# Nanobody variants against a DUF4873 domain-containing protein

The target is a DUF4873 domain-containing protein from an Acidimicrobiia bacterium.

Target sequence: MSYQGYVRVIGEGGNILDVVEASLGAIDHPGHRWGGTMIVWSGGALDGKTMMVDLEVPGSFRAPALILPGPVSGKQRQVSVLGSGDSPFGS

Starting nanobody, numbered sequentially along the chain: QVQLQESGGGLVQPGGSLRLSCAASGLKLRLNLTSWYRQAPGKERELVATTTNDGSYIQYADSVKGRFTISRDNAKNTVSLQMNSLKPEDTAVYYCNLLRVYGGNFLDYWGQGTQVTVSS

The predicted pose of the binder on its target:
Amino acid sequence: MSYQGYVRVIGEGGNILDVVEASLGAIDHPGHRWGGTMIVWSGGALDGKTMMVDLEVPGSFRAPALILPGPVSGKQRQVSVLGSGDSPFGS
Amino acid sequence: QVQLQESGGGLVQPGGSLRLSCAASGLKLRLNLTSWYRQAPGKERELVATTTNDGSYIQYADSVKGRFTISRDNAKNTVSLQMNSLKPEDTAVYYCNLLRVYGGNFLDYWGQGTQVTVSS
Repeated sequence: MSYQGYVRVIGEGGNILDVVEASLGAIDHPGHRWGGTMIVWSGGALDGKTMMVDLEVPGSFRAPALILPGPVSGKQRQVSVLGSGDSPFGS
Repeated sequence: QVQLQESGGGLVQPGGSLRLSCAASGLKLRLNLTSWYRQAPGKERELVATTTNDGSYIQYADSVKGRFTISRDNAKNTVSLQMNSLKPEDTAVYYCNLLRVYGGNFLDYWGQGTQVTVSS
């Protein structure tokens, strides 16, 4: 199961930090059963940060994830996503 | 080849302390998520503690918060788990896990495990 599309990135206080394109799928790991990547703008709220967030796939529940900074390409940064708990997509 | 070797397990009385260590070879701990998991008999393997290689993120299972401390030494390529105020329910095999995250690629490594037994 996979998801390609926008997600809302929700901070600790429940505030929307950003809305970004994401590519999410299944991961075979006992602690992280889903994850993938997001693309963020350089200098934005998520750029260069390792943090816990909630991700909201449209029409689904908010799911906790750890995000980690990845490679920069032009004015965008790829951000890795390690999800926790149930996948918020694919059903 | 990447190898992880845990040490420091053993038998300890309730309220006691142990320090687990995980030595990694064949891969540097940078660019990785380093974790301790545990598995008690008849139970699923569960997360105990995790840290990023830059130390900017640390997470503990609720059951161990305030009692356990994860730390790492990137120069020695080791990660440690200091376990204080141990309880019988902490009895389990403890595993070191190294998860390499690079873009959309996820690659994990596990040690063989070290037994921790908390009993009178």

All structures and binding effects described here are computed predictions, and none has been measured.

## Leu31→Ile and Asn105→His

With Leu31→Ile and Asn105→His, the predicted interface is likely better than that of the starting design, our first baseline. Neither position, in CDR1 and CDR3 respectively, touches the target consistently before or after. Elsewhere, binder Leu33 gains contact with target Leu82, Val101 with target Ser80, and Tyr102 with target Gly70. The effect may be indirect, and neither swap can be credited alone. This variant becomes the baseline.

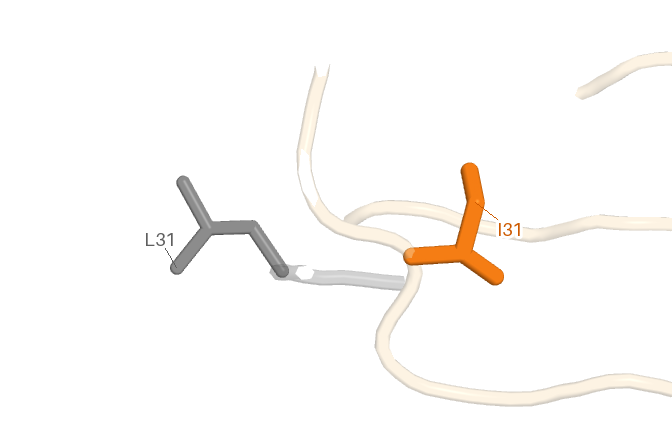
Leu31→Ile, with the old side chain gray and the new one orange; target residues, blue in these close-ups, are too distant to appear. Dashes in these pictures mark polar contacts in a single prediction; the text goes by what most predictions agree on, which may be fewer bonds.

## Phe106→Ile

For the Phe106→Ile variant, binding probably deteriorates. The CDR3 phenylalanine rests against target Ile27, His29 and Leu82, while isoleucine reaches only Ile27 and Leu82. Binder Leu99 picks up target His29, and Tyr102 loses target Gly70. A smaller side chain that branches next to the backbone may fit this surface less well. Phe106 stays.

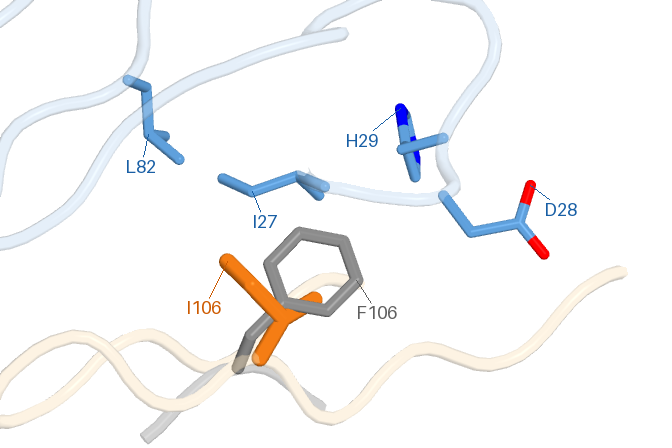
Phe106→Ile beside target Ile27, Asp28, His29 and Leu82.

## Asn97→Ile

Following Asn97→Ile, the binder is predicted to bind far less tightly. Asn97, at the base of CDR3, hydrogen-bonds to target His29, which isoleucine's side chain cannot do. The variant has no reliable modelled placement, so its contacts are unknown, but losing that polar partner is a plausible cause. The swap is dropped.

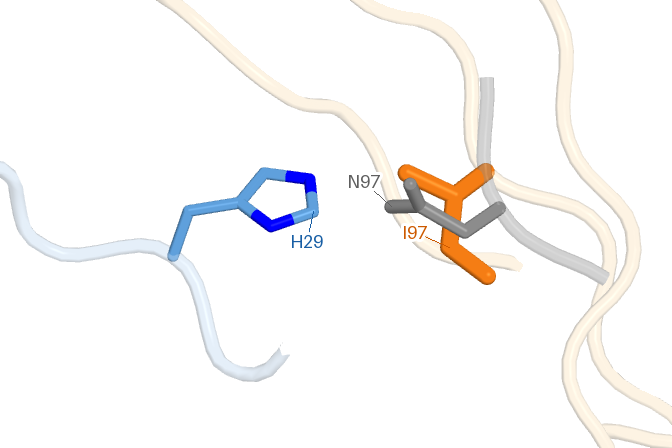
Asn97→Ile beside target His29.

## Phe106→Leu

The predicted interface for Phe106→Leu is about as good as the baseline's. Of phenylalanine's partners, target Ile27, His29 and Leu82, leucine keeps only Ile27, and binder Leu99 also loses target Leu82. Leucine thus fares better than isoleucine while touching less, which the contacts do not explain. Branching farther from the backbone, as phenylalanine does, may help. The baseline keeps Phe106.

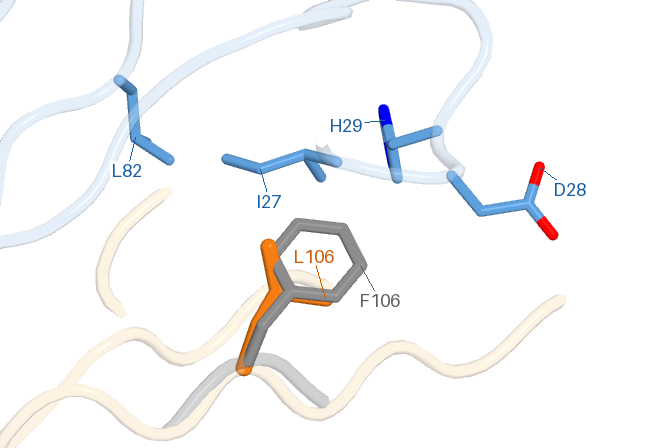
Phe106→Leu beside target Ile27, Asp28, His29 and Leu82.

## Asp108→Thr

For the Asp108→Thr variant, binding probably improves. Both side chains lie against target His29 from this CDR3 position, so the contacts alone offer no reason. Threonine removes a negative charge while remaining able to hydrogen-bond, which may suit a target loop that carries its own acid, Asp28. Thr108 joins the baseline.

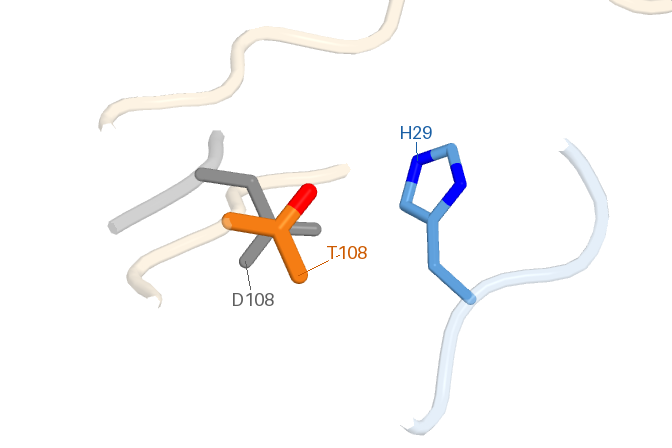
Asp108→Thr beside target His29.

## Asn97→Ser

Following Asn97→Ser, the binder is expected to bind less tightly. Asparagine both packs against and hydrogen-bonds to target His29, whereas the shorter serine only grazes it. Framework Tyr37 gains contact with target Pro30 without making up the difference. Together with the isoleucine result, this suggests that position 97 needs both polarity and reach. Asn97 stays.

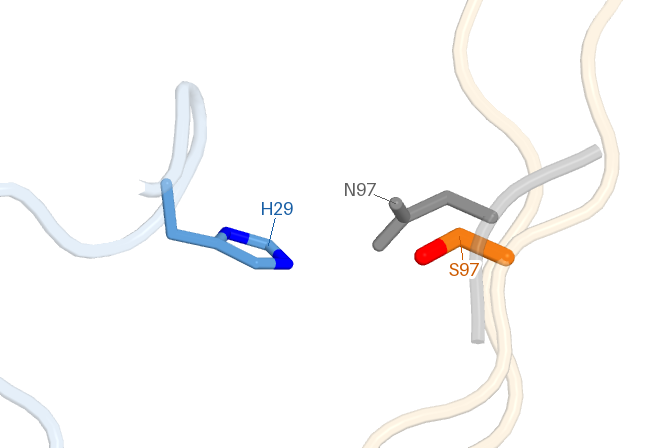
Asn97→Ser beside target His29.

## Val101→Thr

The predicted interface for Val101→Thr is likely worse than the baseline's. In CDR3, valine sits against target Ser80 and Leu82. Threonine adds a hydrogen bond to Ser80 but lets go of Leu82. Other contacts shift too: binder Phe106 gains target Gly35, for example, while Leu33 loses target Leu66 and Tyr102 loses target Pro71. Nonpolar packing seems worth more here than the new bond, and valine is retained.

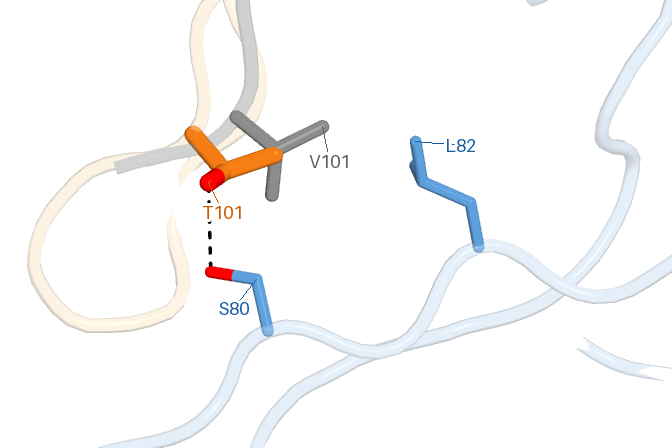
Val101→Thr beside target Ser80 and Leu82.

## Leu33→Arg and Leu99→Gln

For the variant with Leu33→Arg and Leu99→Gln, binding probably deteriorates sharply. In the baseline, CDR1 Leu33 meets target Leu66 and Leu82, and CDR3 Leu99 also meets Leu82. No dependable bound arrangement emerges for the variant. Charged and polar groups are plausibly poor partners for these target leucines, although the two effects cannot be separated. Neither swap is kept.

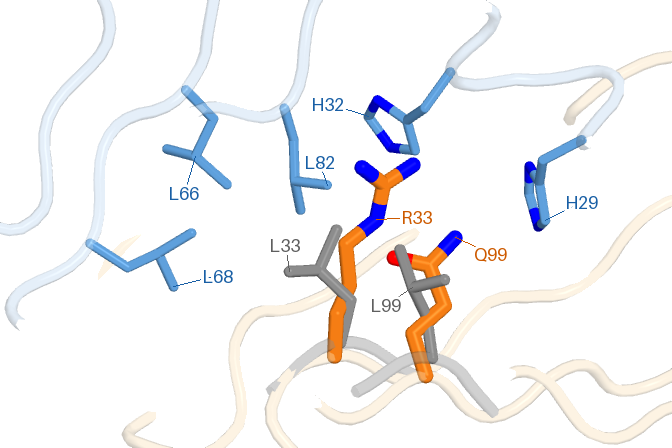
Leu33→Arg and Leu99→Gln laid onto the earlier design's pose, with target His29, His32, Leu66, Leu68 and Leu82.

## Tyr102→Phe

Following Tyr102→Phe, the binder is predicted to bind less tightly. The CDR3 tyrosine leans on target Pro71, but phenylalanine finds no lasting partner, and binder Tyr37 loses target Gly31. The hydroxyl may help position the ring, though no hydrogen bond to the target is seen. Tyr102 stays.

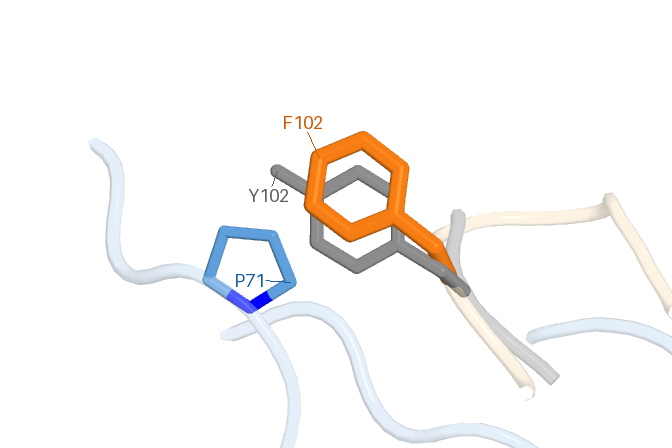
Tyr102→Phe beside target Pro71.

## Val101→Trp

The predicted interface for Val101→Trp is far worse than the baseline's. Tryptophan gives up valine's partners, target Ser80 and Leu82, and lies against target Thr37 instead. Binder Thr52 gains target Leu68 amid wider rearrangement, but, as with threonine, the contacts with target Leu66, Gly31 and Pro71 go. The ring is probably too bulky for valine's place. The swap is dropped.

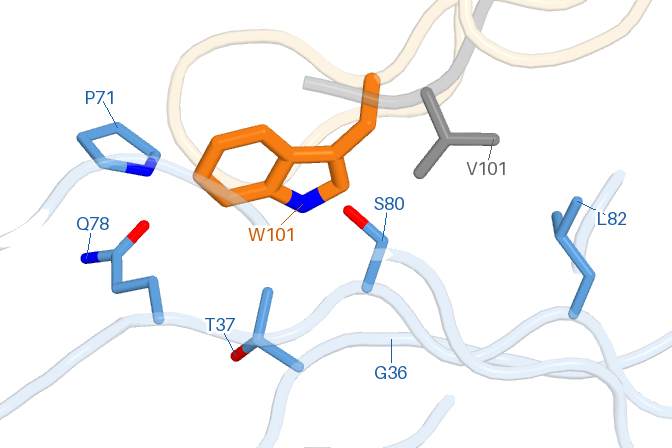
Val101→Trp among target Gly36, Thr37, Pro71, Gln78, Ser80 and Leu82.

## Gly104→Ala

For the Gly104→Ala variant, binding probably improves. The CDR3 glycine just brushes target Thr37, and alanine lightly touches both Thr37 and Gln78. That is little extra contact, so the methyl group may also help by limiting the loop's flexibility. Ala104 is carried forward.

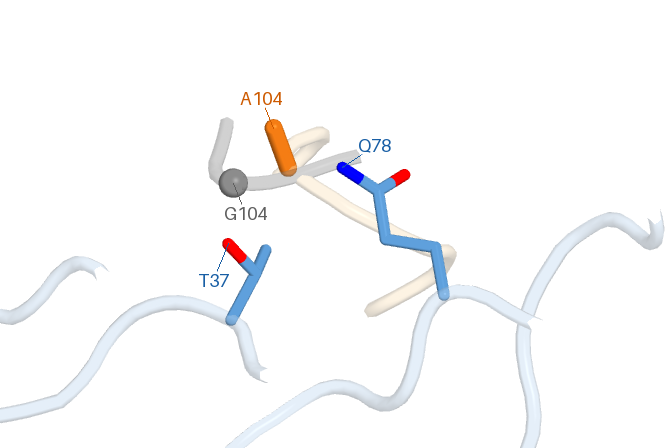
Gly104→Ala beside target Thr37 and Gln78.

## Ser56→Gly, Val101→Ile and Leu107→Thr

Following Ser56→Gly, Val101→Ile and Leu107→Thr, the binder is expected to bind more tightly. Position 56 in CDR2 only skims target Thr50 with either residue, and position 107 in CDR3 has no regular partner. Ile101 keeps target Leu82 and trades Ser80 for Leu68, a good chemical match for a slightly larger aliphatic side chain.

Binder Asp54 gains a hydrogen bond to target Thr50, Ile31 reaches target Leu68, and Leu99 meets target His29. Meanwhile, binder Leu33 loses target Leu66, and Tyr37 loses target His29 and Gly31. This variant alone cannot show which swap helps, and all three enter the baseline.

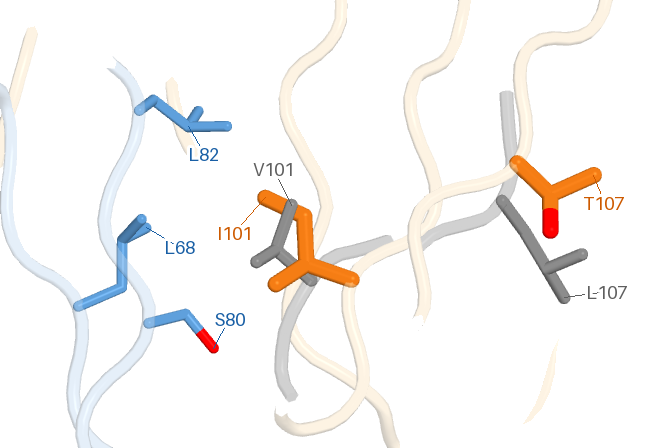
Val101→Ile and Leu107→Thr, with target Leu68, Ser80 and Leu82.

## Lys28→Ile and Leu29→Ser

The predicted interface for Lys28→Ile with Leu29→Ser is roughly equal to the baseline's. Neither CDR1 position engages the target consistently, before or after. Binder Thr52 gains target Leu68, while Ile101 loses it and the Gly103 backbone loses its hydrogen bond to target Ser80. These shifts have no clear net effect, and the baseline stands.

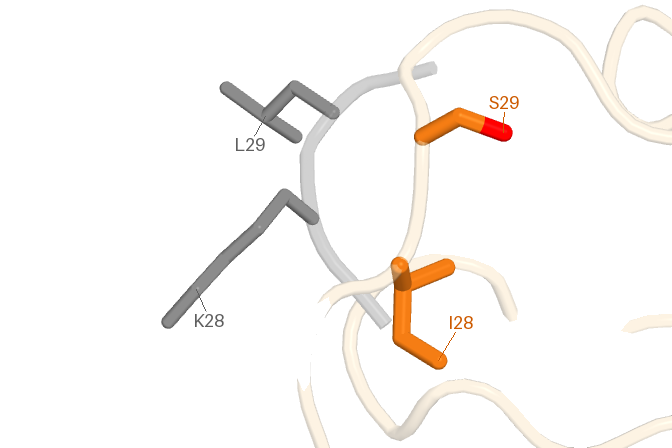
Lys28→Ile and Leu29→Ser, with no target residue near enough to draw.

## Asp54→Gly and Tyr57→Phe

For the variant with Asp54→Gly and Tyr57→Phe, both in CDR2, binding probably deteriorates greatly. Glycine loses aspartate's hydrogen bond to target Thr50, while phenylalanine covers target Met52 and Leu66 just as tyrosine does. The missing bond is the more visible explanation, but a role for the tyrosine hydroxyl cannot be excluded. Both swaps are dropped.

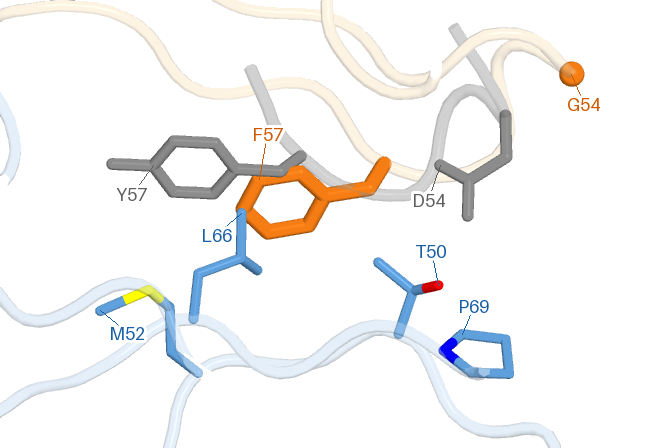
Asp54→Gly and Tyr57→Phe, with target Thr50, Met52, Leu66 and Pro69.

## Leu29→Ser

Following Leu29→Ser alone, the binder is predicted to bind about as tightly as the baseline. Neither side chain holds a contact with the target. Since the earlier pair was also neutral, Lys28→Ile probably matters little too. The binder keeps Leu29.

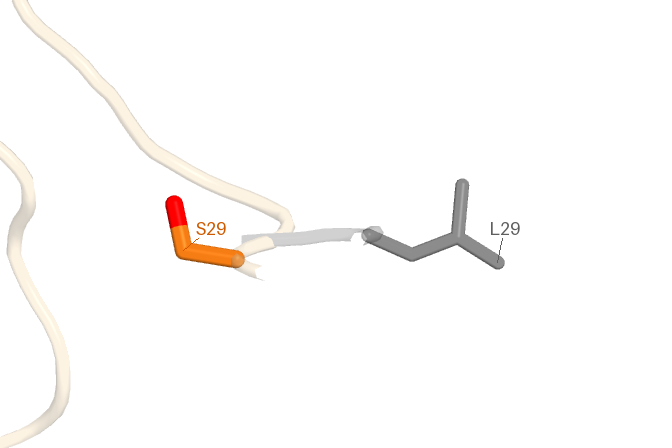
Leu29→Ser, with the old binder laid onto the new pose and no target residue near enough to draw.

## Gly56→Ser

The predicted interface for Gly56→Ser is much worse than the baseline's. Either residue only skims target Thr50, but restoring serine removes the hydrogen bond from binder Asp54 to Thr50. This reversal isolates one of the three earlier swaps and shows that glycine matters in this baseline. Its backbone freedom probably lets CDR2 turn so that Asp54 can reach its partner. Gly56 stays.

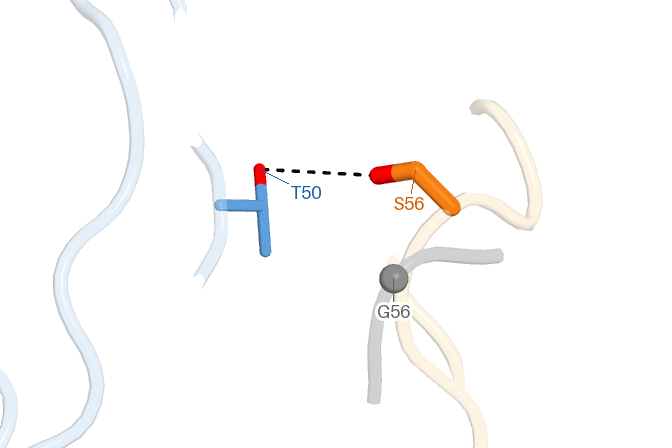
Gly56→Ser beside target Thr50.

## The best design

The best design carries Leu31→Ile, Ser56→Gly, Val101→Ile, Gly104→Ala, Asn105→His, Leu107→Thr and Asp108→Thr. It is predicted to bind far better than the starting nanobody, and its interface is modelled with confidence.

Final sequence: QVQLQESGGGLVQPGGSLRLSCAASGLKLRINLTSWYRQAPGKERELVATTTNDGGYIQYADSVKGRFTISRDNAKNTVSLQMNSLKPEDTAVYYCNLLRIYGAHFTTYWGQGTQVTVSS

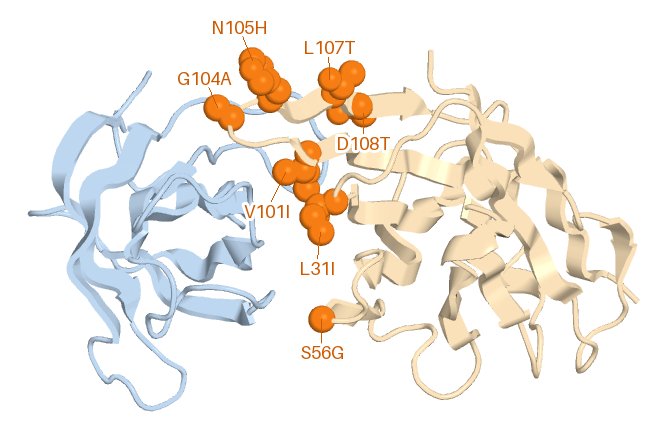
The final complex, with the target pale blue, the binder pale orange and side chains that differ from the start as orange spheres.

## What this target wants from a binder

The predictions favor nonpolar side chains over the target's strands. Binder Leu99, Ile101 and Phe106 share target Leu82, Ile31 and Ile101 cover target Leu68, and Tyr57 lies on target Met52 and Leu66. Position 101 appears to suit a medium aliphatic residue, and position 106 phenylalanine or leucine.

They also favor well-placed polar partners. Binder Asn97 hydrogen-bonds to target His29, and Asp54 to target Thr50, apparently with help from Gly56. In the final model, binder Thr108 and Tyr37 bond to the backbone of target Asp28 and Gly31 respectively, the Gly103 backbone bonds to target Ser80, and Tyr37 and Trp110 rest on target Pro30. Alanine is preferred to glycine at 104, threonine to aspartate at 108, and tyrosine to phenylalanine at 102.

The predictions argue against isoleucine or serine at binder position 97, threonine or tryptophan at 101, isoleucine at 106 and serine at 56. They also disfavor making Leu33 and Leu99 polar together, or pairing Asp54→Gly with Tyr57→Phe.